Researcher: The target is a guanylate cyclase domain-containing protein from a Poribacteria bacterium, possibly just one domain: MKVILLSIDVHKFNLFAQQQSNSETKNFLIGYYKNIKNELPNDTWSVVKTIGDCVLLKCEAVLTPEQELVIKDLYWRISKKYTVAFNYRECEIELAAISIASYYCNDVFGKDVCNLFLKDENTFSLG

The starting binder is a nanobody: QVQLQESGGGSVQAGGSLRLSCVASGSTDSISVTDWYRQAPGKQRELVAGILRNGVTNYGDFVKGRFTISRDNAKNTVYLQMDSLKPEDTAVYYCAAALQRGVTVGDDYWGHGTQVTVSS

Where does it sit, numbering each chain sequentially?

Modeller: Its CDR1 and CDR2 loops meet a target helix bearing Lys72, Asp73, Tyr75, Trp76, Ser79, Lys80 and Lys81. CDR3 follows the target's Tyr82 and Thr83 to a hydrophobic patch of Val10, Phe16 and Phe28. Every structure and outcome here is computed, not measured.

Researcher: The first step puts aspartate in place of Asn58, which rests on target Trp76, and glutamate in place of Val105, which lies against target Lys80 and Lys81.

Modeller: The pair is predicted to destabilize the complex greatly, leaving no reliable pose. Aspartate may repel target Asp73, or glutamate may pack poorly. The start remains the baseline, which changes only when something outranks it.

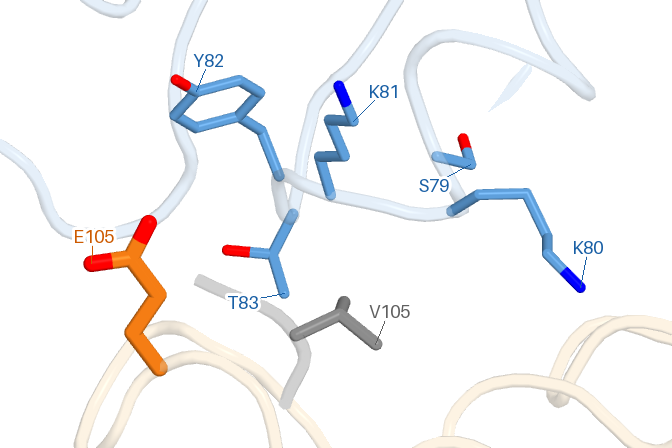
Glutamate in place of Val105, overlaid on the earlier pose near Lys80 and Lys81, with the old side chain gray, the new orange and target residues blue. The close-ups each come from a single predicted structure, whose polar contacts are dashed; the description keeps to bonds found in a majority of the models.

Researcher: What about phenylalanine in place of Leu52, which touches target Tyr75, Trp76 and Ser79, and tyrosine in place of Val103, which sits in the hydrophobic patch?

Modeller: That ranks far lower, with no trustworthy placement. Either ring may be too bulky for its space.

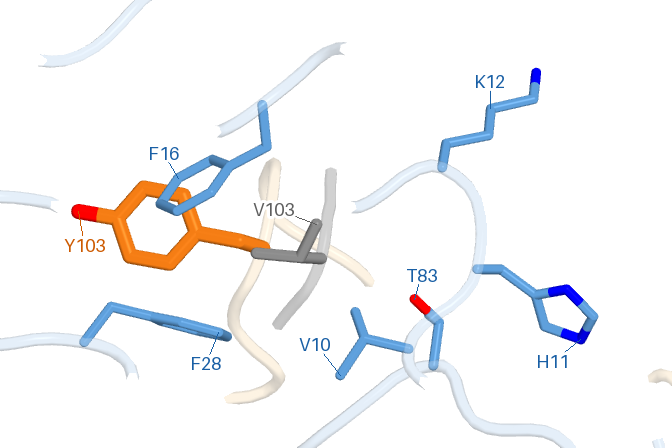
Tyrosine in place of Val103, overlaid on the earlier pose near target Val10, Phe16 and Phe28.

Researcher: And histidine in place of Gly50, which grazes target Trp76, with threonine in place of Asn58, which lies on it?

Modeller: They underperform badly in silico, and the pose becomes uncertain. Histidine plausibly crowds the tryptophan, though threonine could share the blame.

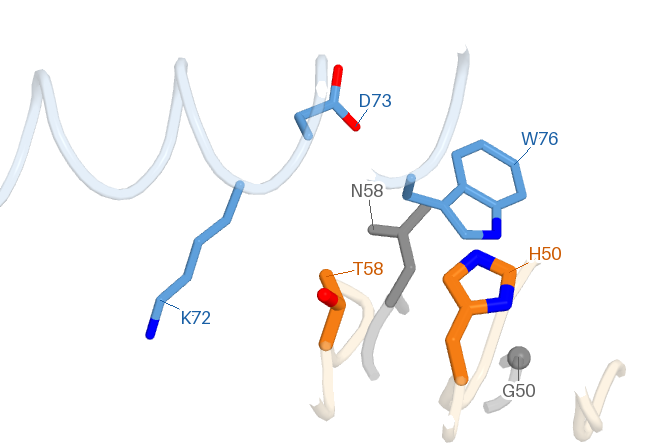
Histidine in place of Gly50 and threonine in place of Asn58, near target Trp76.

Researcher: Next is aspartate in place of Gly50, beside target Trp76, and glycine in place of Asn54, which hydrogen-bonds to target Tyr75.

Modeller: This ranks much lower, without a dependable pose. Burying a charge and deleting a hydrogen-bonding side chain could each be costly.

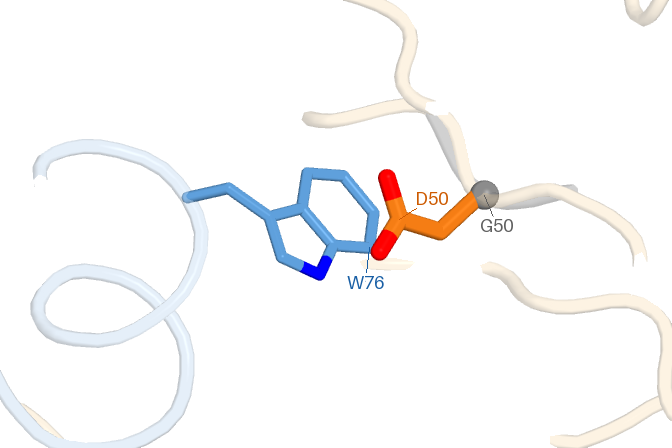
Aspartate in place of Gly50, overlaid on the earlier pose near target Trp76.

Researcher: How about glutamate in place of Asp35, which forms a salt bridge with target Lys80, and lysine in place of Asn58, on target Trp76?

Modeller: These are predicted to stabilize the complex and enter the baseline. The longer Glu35 keeps the salt bridge and packs against target Trp76 and Lys80. Lys58 stays on the ring while pairing with target Asp73. Both seem to combine a matching charge with useful reach.

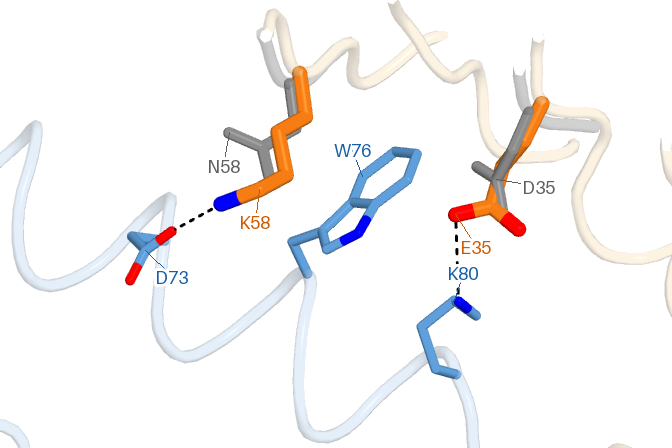
Glutamate in place of Asp35 and lysine in place of Asn58, with target Asp73, Trp76 and Lys80.

Researcher: Now take proline in place of Val56, which contacts target Lys72 and Tyr75, and arginine in place of Lys58, the partner of target Asp73.

Modeller: The variant ranks lower. Proline only skims target Tyr75 and Trp76, and arginine keeps Trp76 but misses the salt bridge. Positive charge alone apparently doesn't secure that pairing.

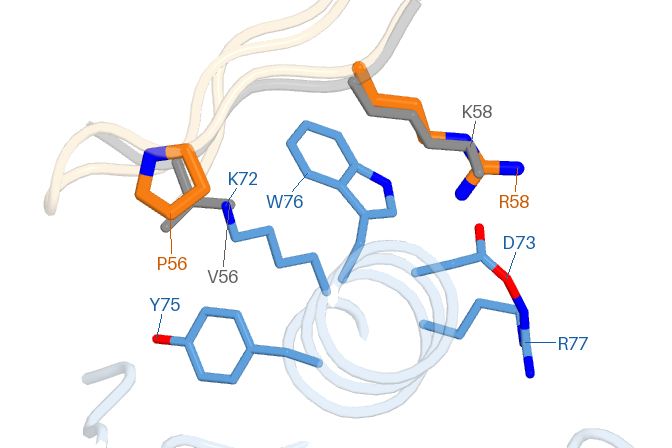
Proline in place of Val56 and arginine in place of Lys58, near target Asp73, Tyr75 and Trp76.

Researcher: What of methionine in place of both Gly102, now just brushing target Thr83, and Val103, which fills the patch and hydrogen-bonds to Thr83 through its backbone?

Modeller: It underperforms in silico. Met102 takes over the patch, while Met103 touches only target Phe16 and loses the hydrogen bonds. The loop seems to shift at the expense of its backbone pairing.

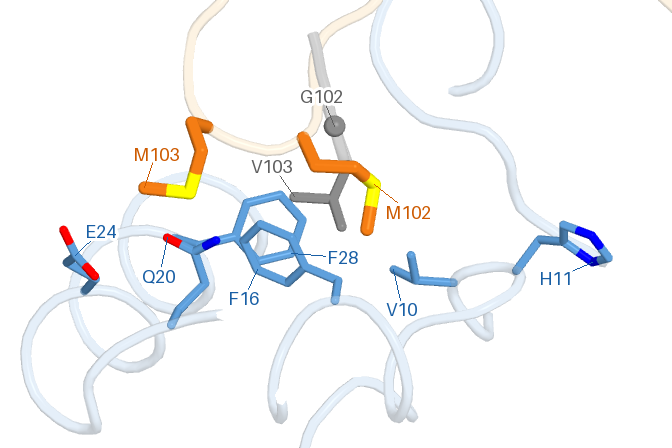
Methionine in place of Gly102 and Val103 near target Val10, Phe16 and Phe28, with the old binder overlaid on the new pose.

Researcher: Suppose we have arginine in place of Leu52, on target Tyr75, Trp76 and Ser79, and leucine in place of Lys58, paired with target Asp73?

Modeller: That is predicted to destabilize the complex. Arginine keeps those contacts and adds hydrogen bonds to target Trp76 and Ser79, but leucine cannot form the salt bridge. Losing it, along with some neighbouring packing, may outweigh the gains.

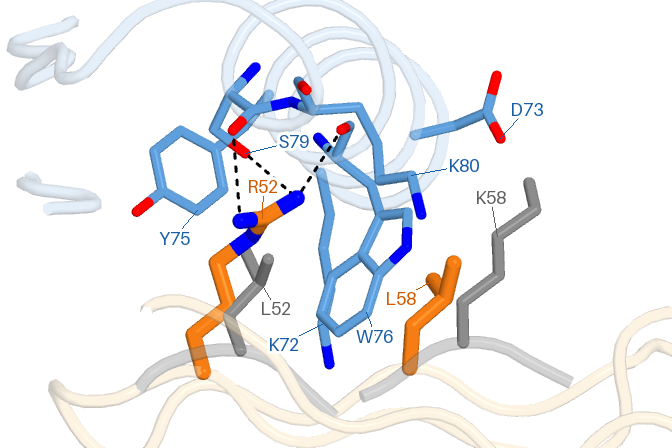
Arginine in place of Leu52 and leucine in place of Lys58, near target Asp73, Trp76 and Ser79.

Researcher: Then comes asparagine in place of Val103, in the patch, and valine in place of Thr104, against target Tyr82.

Modeller: The baseline ranks higher than this variant. Val104 adds contact with target Phe28, but Asn103 drops one hydrogen bond to target Thr83 and sets a polar amide among hydrophobic groups, probably a poor trade.

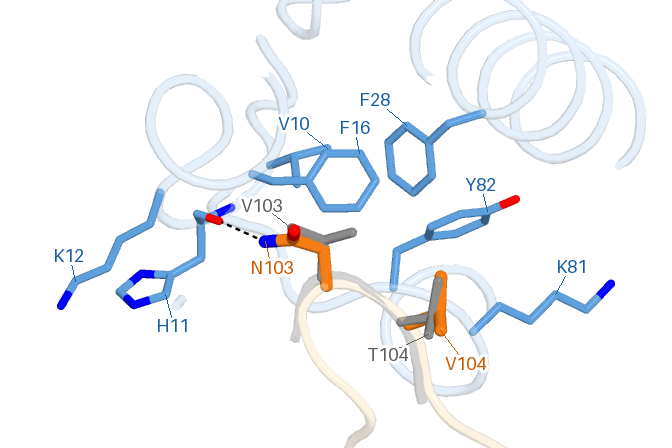
Asparagine in place of Val103 and valine in place of Thr104, with target Phe16, Phe28 and Tyr82.

Researcher: And tryptophan in place of Val56, on target Lys72 and Tyr75, plus leucine in place of Gln100, on target Thr83?

Modeller: Together they rank lower. Tryptophan reaches target Leu126 but leaves Tyr75, and leucine hardly meets Thr83. The new contact apparently doesn't repay those losses.

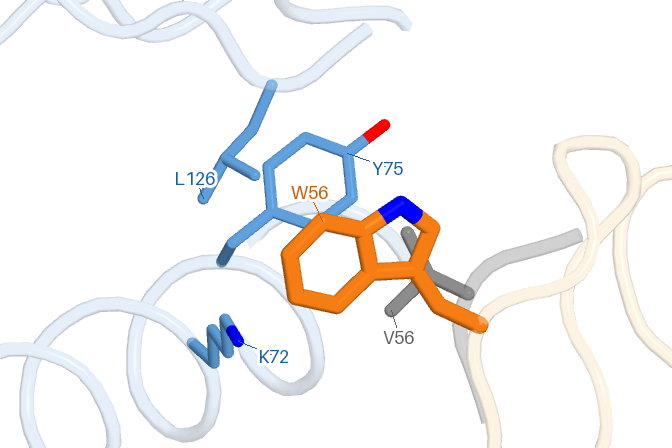
Tryptophan in place of Val56, with target Lys72, Tyr75 and Leu126.

Researcher: What about valine in place of Leu52, against the target helix, and aspartate in place of Asn54, hydrogen-bonded to target Tyr75?

Modeller: The pair underperforms in silico. Valine keeps the same partners, and aspartate keeps its bond while adding one to target Gly127, so the contacts don't explain the drop.

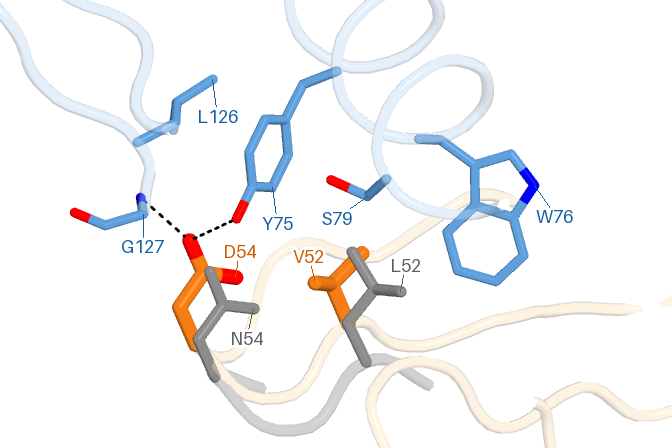
Valine in place of Leu52 and aspartate in place of Asn54, near target Tyr75, Trp76 and Gly127.

Researcher: Next is alanine in place of Thr57, which skirts target Lys72 and Trp76, and phenylalanine in place of Lys58, bridged to target Asp73.

Modeller: A large destabilization is predicted. Alanine makes no lasting contact, and phenylalanine lies against target Trp76 and Asp73. An uncharged ring beside that acid likely substitutes poorly for a salt bridge.

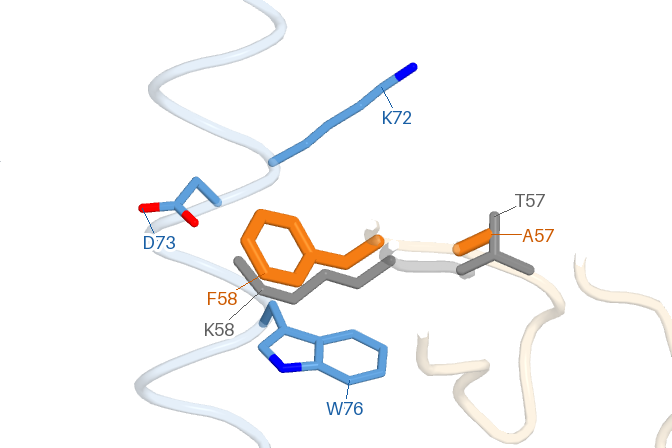
Alanine in place of Thr57 and phenylalanine in place of Lys58, near target Asp73 and Trp76.

Researcher: How about phenylalanine in place of Val56, on target Lys72 and Tyr75, and arginine in place of Ala98, which has no regular contact?

Modeller: This outperforms the baseline in silico and replaces it. Phe56 spans target Lys72, Tyr75, Trp76 and Leu126, seemingly fitting where tryptophan did not. Arg98 packs on target Lys80 and hydrogen-bonds to its backbone, despite their like charges. Either edit could be responsible.

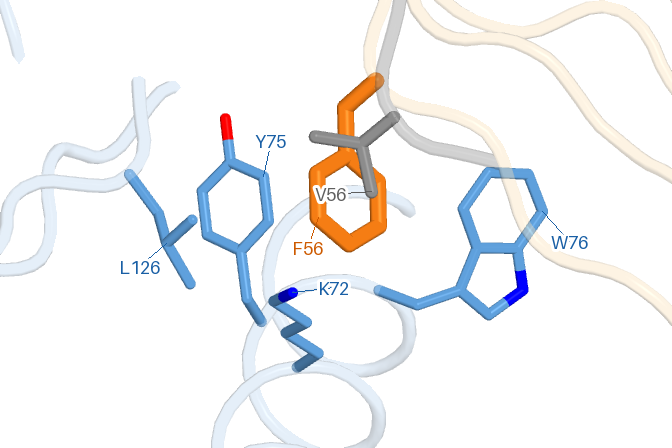
Phenylalanine in place of Val56, with target Lys72, Tyr75, Trp76 and Leu126.

Researcher: Now consider serine in place of Gly50, at the edge of target Trp76, and isoleucine in place of Leu52, on target Tyr75, Trp76 and Ser79.

Modeller: They rank lower. Serine hydrogen-bonds to target Trp76, but isoleucine retains only Tyr75, and binder Val33 and Glu35 stop packing on Trp76. Even small shape changes seem to disturb this cluster.

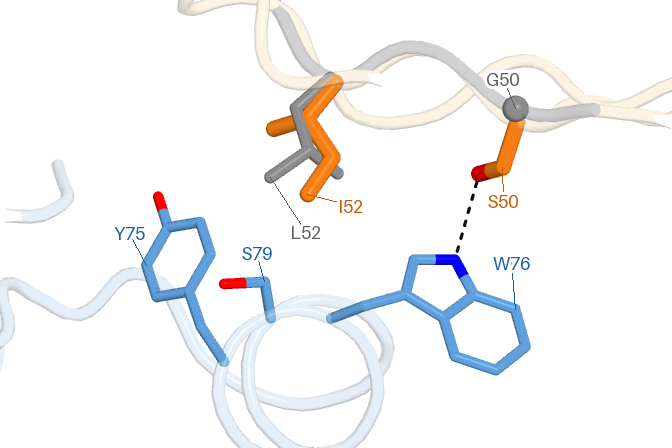
Serine in place of Gly50 and isoleucine in place of Leu52, near target Tyr75, Trp76 and Ser79.

Researcher: And proline in place of Gly50 with tyrosine in place of Ile51, where both old residues just graze target Trp76?

Modeller: That underperforms severely in silico, yielding no credible pose. Proline's rigid backbone or tyrosine's bulk may distort the base of CDR2.

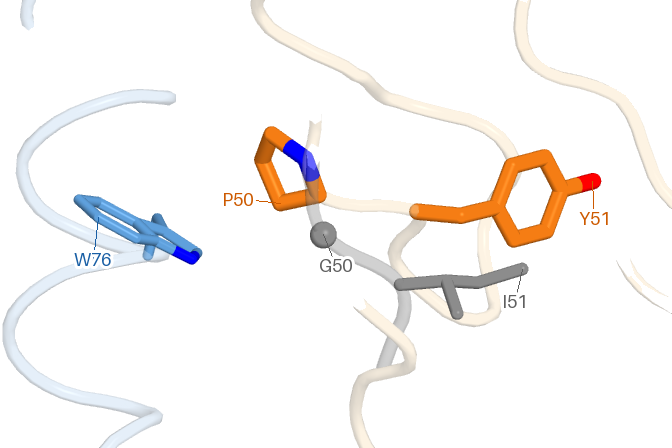
Proline in place of Gly50 and tyrosine in place of Ile51, near target Trp76.

Researcher: What about phenylalanine in place of Leu52 and leucine in place of Phe56, both currently on target Tyr75 and Trp76?

Modeller: The swap ranks far lower, and no pose is convincing. Both variants with Phe52 end this way, suggesting a rigid ring fits badly there, though neither isolates it.

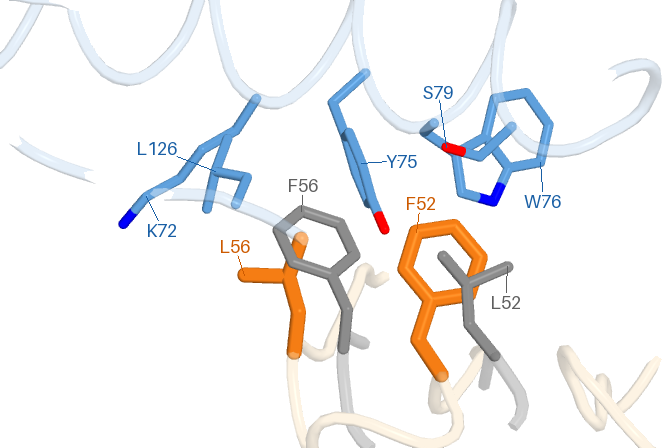
Phenylalanine in place of Leu52 and leucine in place of Phe56, near target Tyr75 and Trp76.

Researcher: And tyrosine in place of Thr34 with proline in place of Asp108, neither of which steadily touches the target?

Modeller: These are predicted to stabilize the complex and are kept. Tyr34 only brushes target Trp76, and Pro108 makes no steady contact. Binder Leu47 now packs on Trp76, while Arg98 loses its hydrogen bond. The contacts offer little explanation, so the effect may come through loop shape.

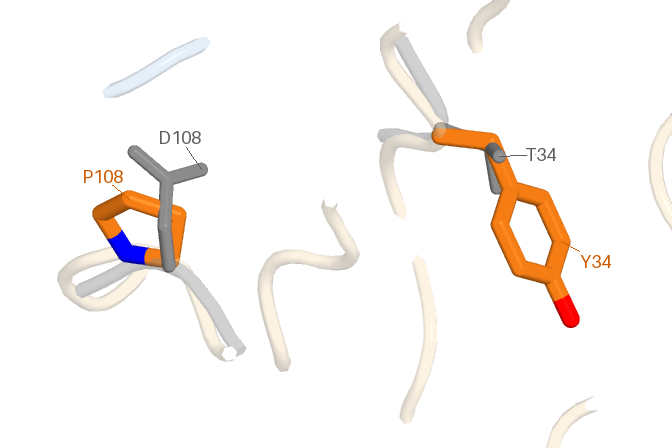
Tyrosine in place of Thr34 and proline in place of Asp108, with no target residue close enough to draw.

Researcher: Which design is best overall?

Modeller: That last one, carrying Tyr34, Glu35, Phe56, Lys58, Arg98 and Pro108. It ranks far higher than the start, with a confidently predicted interface: QVQLQESGGGSVQAGGSLRLSCVASGSTDSISVYEWYRQAPGKQRELVAGILRNGFTKYGDFVKGRFTISRDNAKNTVYLQMDSLKPEDTAVYYCAARLQRGVTVGDPYWGHGTQVTVSS

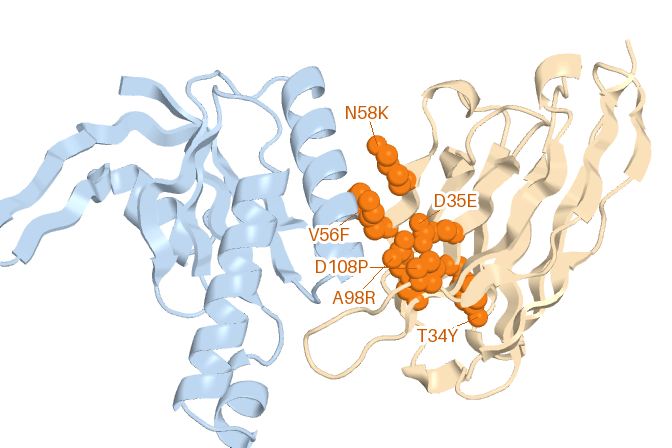
The final complex, with the target pale blue, the binder pale orange and the changed side chains as orange spheres.

Researcher: So what does this target want?

Modeller: The predictions favor surrounding target Trp76 with binder Val33, Glu35, Leu47, Leu52, Phe56 and Lys58. Long charged side chains flank it, Glu35 pairing with target Lys80 and Lys58 with target Asp73, while Asn54 hydrogen-bonds to target Tyr75. In CDR3, they favor compact, hydrophobic Val103 in the patch, with backbone bonds from Val103 and Val105 to target Thr83 and Lys81. Since edits come in pairs, the cautions are inferences: avoid replacing Gly50, putting a ring at binder position 52 or 103, or giving up the salt bridge from Lys58.